# Reshaping a nanobody against a bacterial nucleotidyl transferase domain protein

The target is a bacterial polymerase nucleotidyl transferase domain-containing protein.

Target sequence: MAKRKVKAAIEFLERCLKEGGVTPSRIILFGSQAKGKATKESDIDVVIISEDFRNKDILQRAAMTKDAEVRTLKKFMIPLDIVTLTPEENNTSLITAYTQDADVVSAK

Starting nanobody, numbered sequentially along the chain: EVQLVESGGGLVQPGGSLRLSCVGSGRDLALYRTGWYRQAPGQEPEFLARITRSGVTIYADSVKGRFTISRDLAKSTVYLQMDYLKPEDTAVYYCNASNVILGEEAWGQGTQVTVSS

Folding the sequences together gives this model.
Amino acid sequence: MAKRKVKAAIEFLERCLKEGGVTPSRIILFGSQAKGKATKESDIDVVIISEDFRNKDILQRAAMTKDAEVRTLKKFMIPLDIVTLTPEENNTSLITAYTQDADVVSAK
Amino acid sequence: EVQLVESGGGLVQPGGSLRLSCVGSGRDLALYRTGWYRQAPGQEPEFLARITRSGVTIYADSVKGRFTISRDLAKSTVYLQMDYLKPEDTAVYYCNASNVILGEEAWGQGTQVTVSS
Repeated sequence: MAKRKVKAAIEFLERCLKEGGVTPSRIILFGSQAKGKATKESDIDVVIISEDFRNKDILQRAAMTKDAEVRTLKKFMIPLDIVTLTPEENNTSLITAYTQDADVVSAK
Repeated sequence: EVQLVESGGGLVQPGGSLRLSCVGSGRDLALYRTGWYRQAPGQEPEFLARITRSGVTIYADSVKGRFTISRDLAKSTVYLQMDYLKPEDTAVYYCNASNVILGEEAWGQGTQVTVSS
């Protein structure tokens, strides 16, 4: 039941991102939600990978995703932790060392 | 690694106000979500407020309308403004910063807030 709400929140987040001009190539769920150890108070930890982040600094990327973050929080009442990467940064990132599974875009 | 130091706690009368500060060092606080928690003796730790990397604020229902989280990234500082304090707000208050990609989570050592009736 909690996993279905998390999946719905991520799907809504993706829709809001697209409406705001950010087209994700992947959305990766990780942390306690990905491991099935989430509580009622657990955050949704996600990495958004998009070409649209190229040549954008951390504050510019935050501005690009903020509306989607706010809208998703208001609708689902589950806090988000959003990290933004380009495909290139994801390939060179330590993200695979810190994620426990390779869930992409959807919760199982 | 980021290091956090809280300050601004103290003794205050019911109905009073306090502003807590949390100064980060070692890394740019813009990389972290940051927040405030508290723990009273014999109680479980309680989430109070969080500010996301993009600046979105989130509050526990118990403090919404009375507490305000903010930050000044240029000063590497996160604040908790606490108004209309009640004896039930007596606790040690902790600042937290986390970044799941870096695998980092940091806590301050806490600052005591005492609201005496």

All structures and binding outcomes here are computed predictions, with no affinity measurements behind them.

## The loops facing the target's aspartates

What do R33L, S54A, V56L and I101M do to the starting design, our first baseline? Binder Arg33 forms salt bridges with target Asp43, Asp45 and Asp81. Ser54 hydrogen-bonds to target Glu69, Val56 rests on target Lys66, Glu69 and Val70, and Ile101 meets target Phe30 and Val83.

Result: Predicted affinity decreases, and the mutant has no reliable pose from which to read contacts. Removing a positive charge from an acidic patch is a plausible cause, though no swap is tested alone.

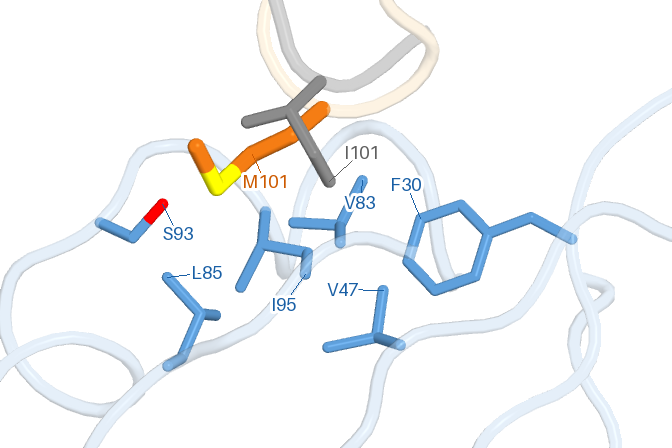
I101M near target Phe30, Val83 and Ile95, with the old side chain gray, the new one orange and target residues blue. Here and below, any dashes link polar atoms that lie close in one sampled model; the text follows the consensus of the predictions, so the two can differ.

How does L31F with R33G fare? Binder Leu31 only grazes target Ile58, while Arg33 pairs with the target's aspartates.

Result: This is a poorer predicted binder, with an uncertain placement. Glycine offers neither charge nor reach, which probably leaves the aspartates unpartnered.

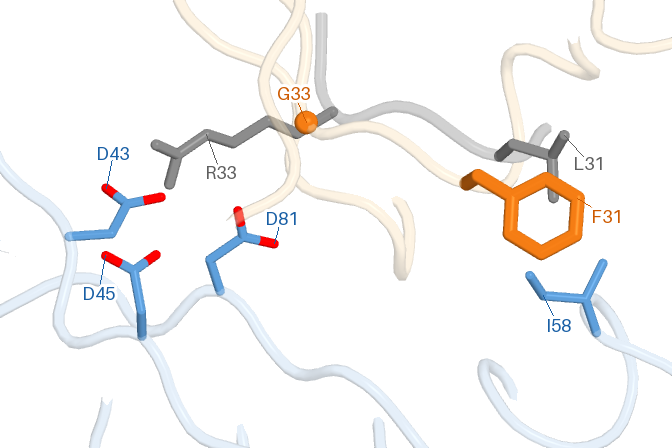
R33G and L31F beside target Asp43, Asp45, Ile58 and Asp81.

What follows from R50Y, G55R and L102G? Binder Arg50 pairs with target Asp43, Gly55 brushes target Lys66, and the Leu102 backbone hydrogen-bonds to target Tyr98.

Result: Computed binding goes down and the pose becomes doubtful. Tyrosine cannot make a salt bridge, and Arg55 may be repelled by the target's lysine.

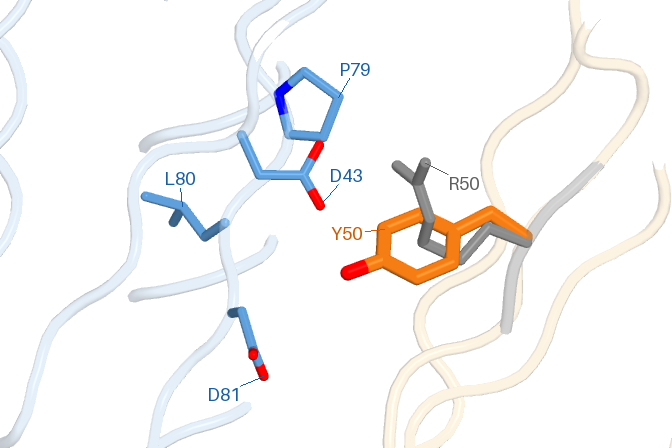
R50Y, overlaid on the baseline pose, near target Asp43, Pro79 and Asp81.

Consider A30G, R33Y, I58M and G103L: what changes? Besides Arg33, these replace binder Ile58, which lies against target Leu73 and Pro79, and Ala30 and Gly103, which skim target Ile58 and Tyr98 respectively.

Result: The mutant is inferior by the score and lacks a trustworthy pose. Tyrosine can donate a hydrogen bond, but is probably a poor substitute for arginine's charge.

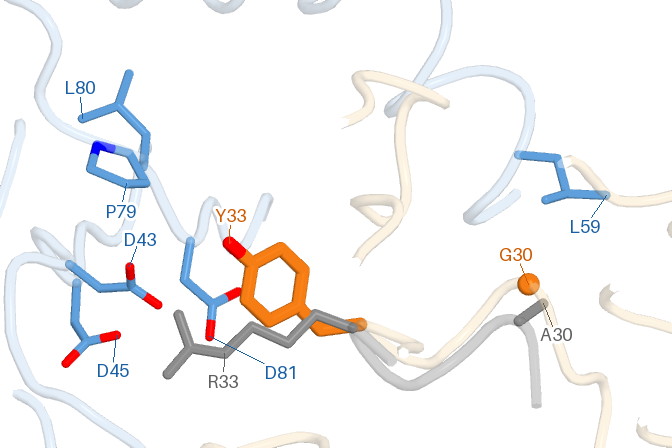
R33Y and A30G with target Asp43, Asp45, Leu59 and Asp81.

What about R33D, R50K, T52K and L102W? Both binder arginines engage target Asp43, Thr52 hydrogen-bonds to target Glu69, and Leu102 bonds to target Tyr98 through its backbone.

Result: The mutant is expected to be a weaker binder, and its position is unresolved. Asp33 would face like charges, a penalty the added lysines may not offset.

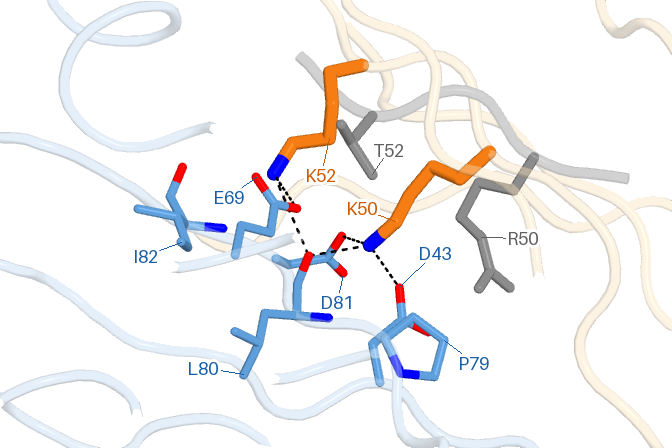
R50K and T52K near target Asp43, Glu69 and Asp81.

## CDR3, CDR2 and their neighbors

How does the baseline respond to V100K and G103W? Binder Val100 sits against target Phe30, and Gly103 scarcely reaches target Tyr98.

Result: Predicted affinity is essentially unchanged, so the baseline stays. Lys100 trades the Phe30 contact for a salt bridge with target Asp45, and Trp103 leans on Tyr98. The gains may simply balance the lost packing.

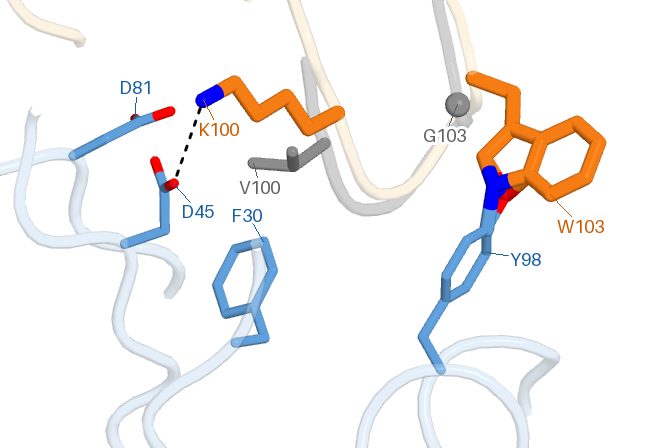
V100K and G103W with target Phe30, Asp45 and Tyr98.

What happens with V56W and V100I? Binder Val56 nestles against target Lys66, Glu69 and Val70, and Val100 against target Phe30.

Result: Computed binding goes down, with no dependable pose. Isoleucine adds just one carbon, whereas tryptophan adds a double ring close to the target helix, making crowding at 56 the likelier cause.

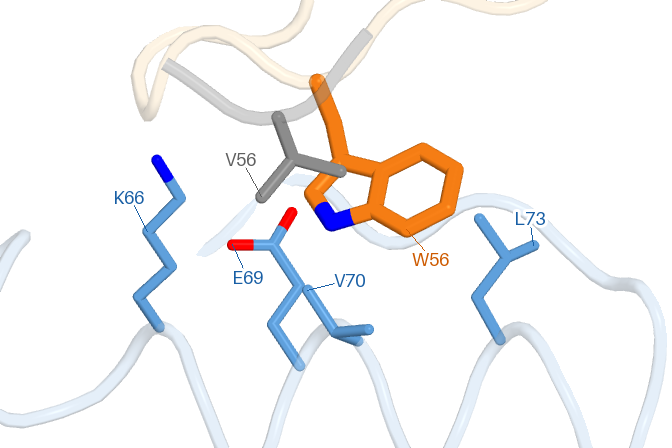
V56W against target Lys66, Glu69, Val70 and Leu73.

Where do R53N and S54I lead? Binder Arg53 pairs with target Asp81 and hydrogen-bonds to the target's Ile82 backbone. Ser54 touches target Ala62 and Lys66 and bonds to Glu69.

Result: The pair gives a poorer predicted binder that cannot be placed with confidence. Asparagine may be too short to replace arginine's contacts, and branched isoleucine too bulky beside the helix.

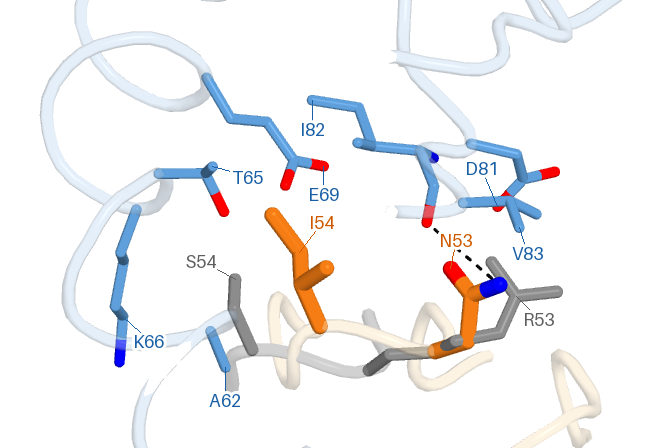
S54I and R53N near target Ala62, Lys66, Glu69 and Asp81.

What is the effect of R50K, R53F, L102Q and G103I? The binder's arginines pair with target Asp43 and Asp81 respectively, while Leu102 and Gly103 adjoin target Tyr98.

Result: Predicted affinity decreases and no clear pose emerges. Phenylalanine's side chain has no hydrogen-bonding group, and lysine bonds less extensively than arginine, so lost polar contacts may contribute.

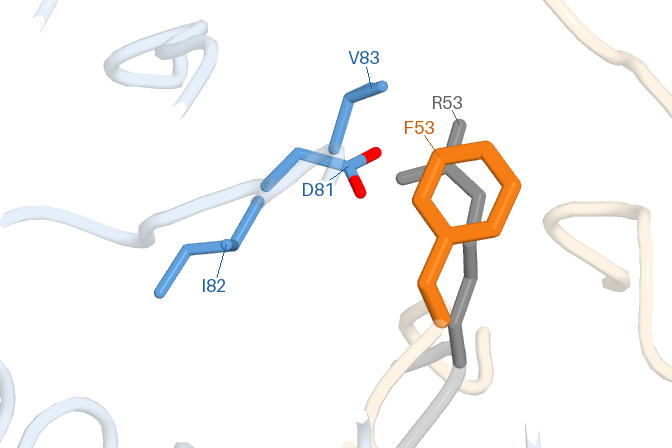
R53F beside target Asp81, Ile82 and Val83.

How do S54D and I58W compare with the baseline? Binder Ser54 bonds to target Glu69, and Ile58 covers target Leu73 and Pro79.

Result: This mutant is inferior by the score, its docking uncertain. Aspartate could repel Glu69, and tryptophan could overfill the space by Pro79.

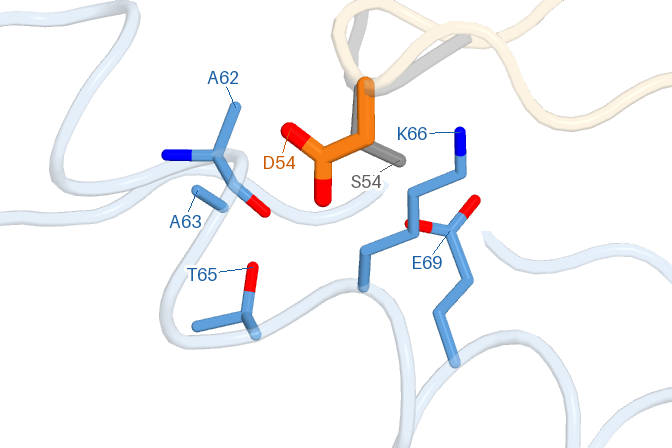
S54D, overlaid on the baseline pose, near target Ala62, Lys66 and Glu69.

## Charge and packing across the central strands

What do R33H and R50E bring? Both binder arginines form salt bridges with target Asp43, and Arg33 also reaches Asp45 and Asp81.

Result: Computed binding goes down sharply, leaving no credible pose. Histidine is mostly neutral and glutamate negative, so attraction to the acidic patch probably turns into repulsion.

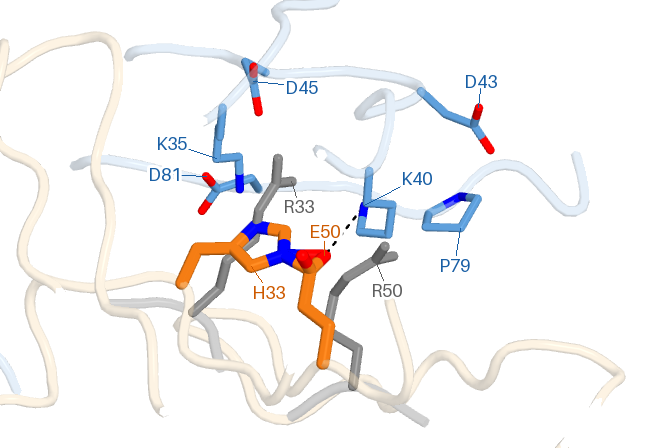
R33H and R50E near target Asp43, Asp45 and Asp81.

And R33H combined with R53N and V100I? Binder Arg33 and Arg53 share target Asp81 as a partner, and Val100 contacts target Phe30.

Result: The mutant is expected to be a much weaker binder, with its placement unsettled. Losing both of Asp81's positive partners seems more consequential than slightly enlarging residue 100.

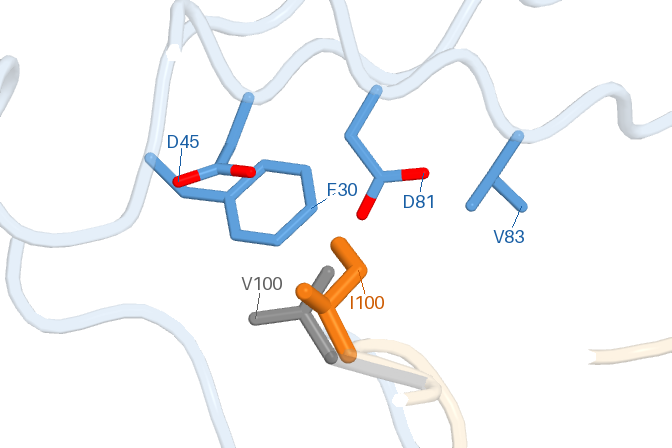
V100I, overlaid on the baseline pose, with target Phe30, Asp45 and Val83.

What comes of T52S and V100I? Binder Thr52 both touches and hydrogen-bonds to target Glu69, while Val100 meets target Phe30.

Result: Predicted affinity increases, and this mutant becomes the baseline. Ser52 keeps the hydrogen bond without the packing, and Ile100 stays on Phe30. The contacts do not explain the gain, but they suggest V100I was not the main problem in earlier mutants.

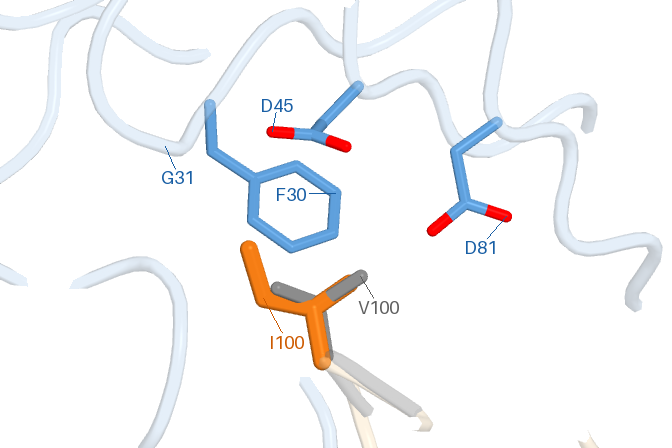
V100I beside target Phe30, Gly31, Asp45 and Asp81.

How do R53D and G103D affect this baseline? Binder Arg53 engages target Asp81 and the Ile82 backbone. Gly103 has no lasting target contact.

Result: The mutant is far inferior by the score and has no convincing pose. Both swaps add negative charge, and Asp53 probably faces repulsion from Asp81.

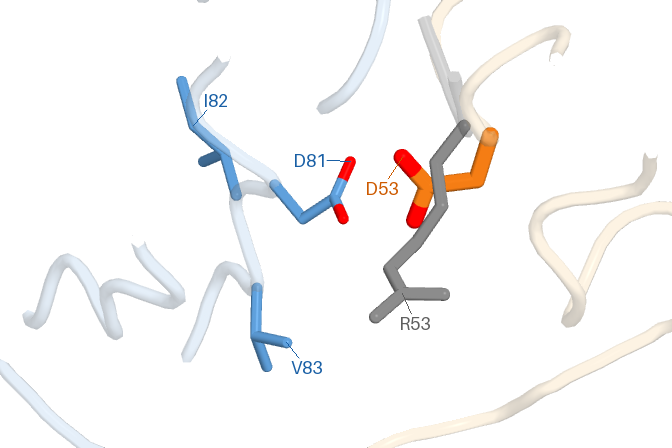
R53D next to target Asp81, Ile82 and Val83.

## The helices and strands flanking the acidic patch

What do S54A, I101L and G103R do together? Binder Ser54 touches target Ala62 and Lys66 and bonds to Glu69. Ile101 now contacts target Phe30, Val47, Val83 and Leu94, while Gly103 has no steady partner.

Result: This is a better predicted binder, and all three swaps carry forward. Ala54 keeps the packing without the hydrogen bond, so small size may matter more than the hydroxyl. Leu101 settles on target Val83, Leu85 and Ile95, and Arg103 lies against and hydrogen-bonds to target Tyr98. Better coverage by CDR3 may account for the gain.

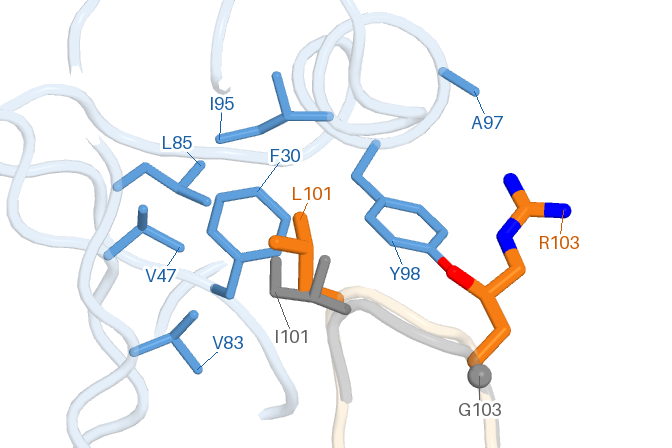
I101L and G103R among target Val83, Leu85, Ile95 and Tyr98.

What happens with A30G, L31E, R50Y and L101Y? Binder Ala30 grazes target Ile58 and Leu59, and Leu31 rests on that same Ile58. Arg50 pairs with target Asp43, and Leu101 occupies the target's Val83, Leu85 and Ile95 patch.

Result: Predicted affinity decreases steeply, and the pose is unreliable. The mutant gives up a salt bridge and presents charged or bulky polar groups to nonpolar surfaces, any of which could hurt.

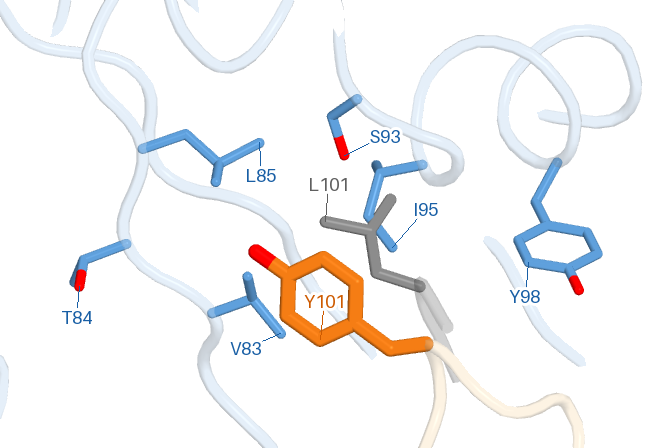
L101Y near target Val83, Leu85, Ile95 and Tyr98.

How do I58V and S98R fare? Binder Ile58 lies on target Leu73 and Pro79, whereas Ser98 makes no steady contact.

Result: Computed binding goes up, making this the baseline. Val58 retains Pro79 but loses Leu73. Arg98 forms salt bridges with target Asp45 and Asp81, while binder Arg33 loses its bridge to Asp81. Extra positive charge at the acidic patch is a plausible reason, though the swaps are not separated.

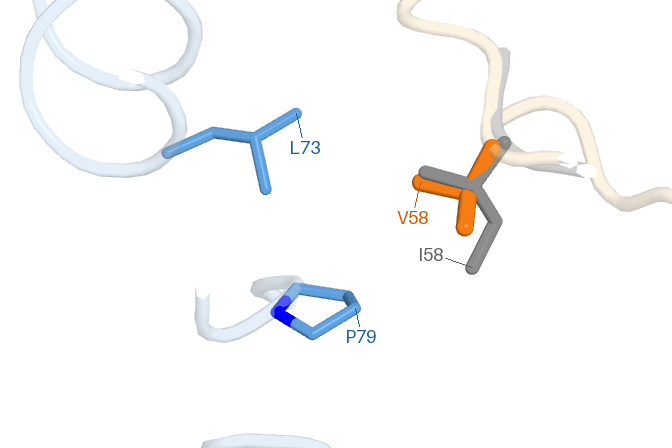
I58V beside target Leu73 and Pro79.

What follows from R33S, R53L, L102N and R103Q? Binder Arg33 pairs with target Asp43 and Arg53 with target Asp81. Leu102 brushes target Tyr98, and Arg103 rests on it.

Result: The mutant is a much poorer predicted binder and cannot be positioned reliably. Stripping three arginines probably removes more attraction than Arg50 and Arg98 can make up.

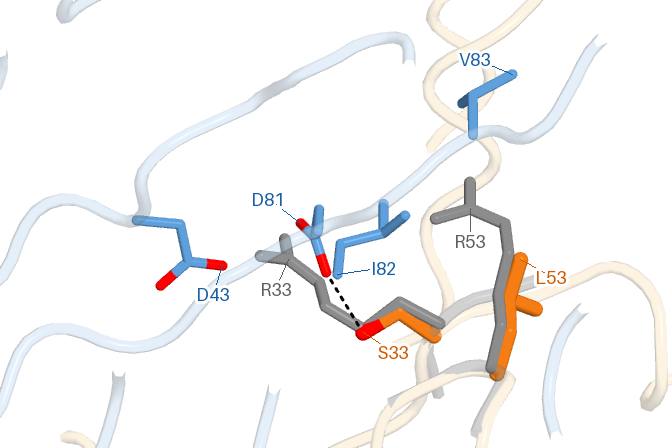
R53L and R33S near target Asp43, Asp81 and Ile82.

What about D28S, T34N, R53Y and E105D? Binder Arg53 engages target Asp81 and the Ile82 backbone, while Asp28, Thr34 and Glu105 have no stable target contacts.

Result: The mutant is superior by the score and becomes the baseline. Tyr53 packs against target Ile58, Arg61, Ala62 and Ile82, hydrogen-bonding to Thr65 and the Arg61 backbone. The other new residues make no steady contact, although indirect effects remain possible. Tyrosine's ring and hydroxyl appear to suit this site, and binder Arg98 may have made the old salt bridge dispensable. Phenylalanine came with different companion swaps, so the hydroxyl's importance is unproven.

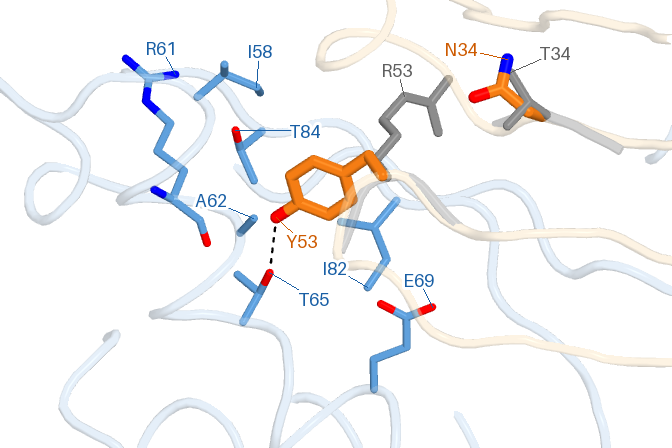
R53Y and T34N with target Ile58, Arg61, Ala62, Thr65 and Ile82.

## What the target asks of a binder

The best design carries D28S, T34N, T52S, R53Y, S54A, I58V, S98R, V100I, I101L, G103R and E105D. It is expected to be a far stronger binder than the start, with moderate confidence in its modelled interface.

Final sequence: EVQLVESGGGLVQPGGSLRLSCVGSGRSLALYRNGWYRQAPGQEPEFLARISYAGVTVYADSVKGRFTISRDLAKSTVYLQMDYLKPEDTAVYYCNARNILLREDAWGQGTQVTVSS

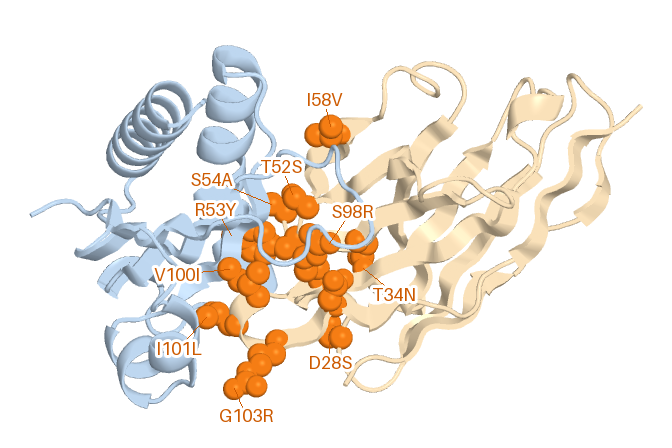
The final complex, with the target pale blue, the binder pale orange and changed side chains as orange spheres.

The predictions favor arginine at binder positions 33 and 50, both paired with target Asp43. Every mutant replacing either has lower predicted affinity, though always alongside other swaps. Arg98 arrives with a gain, but its salt bridges are not seen in the final model.

In CDR2, they favor a small hydrogen-bond donor at 52 for target Glu69, and tyrosine at 53 between the target's helix and Ile82. Compact residues suit the rest: Ala54 and Val56 along the helix, and Val58 at target Pro79, where it also touches Leu73 in the final model.

Elsewhere, they favor aliphatic side chains: binder Ala30 and Leu31 on target Ile58, Ile100 on target Phe30, and Leu101 on target Val83, Leu85 and Ile95. Binder Arg103 supplies the reach to cover target Tyr98.

The changes to avoid, by these predictions, are acidic residues facing the target's aspartates or Glu69, bulky side chains at binder positions 54, 56 and 58, and removing several arginines at once.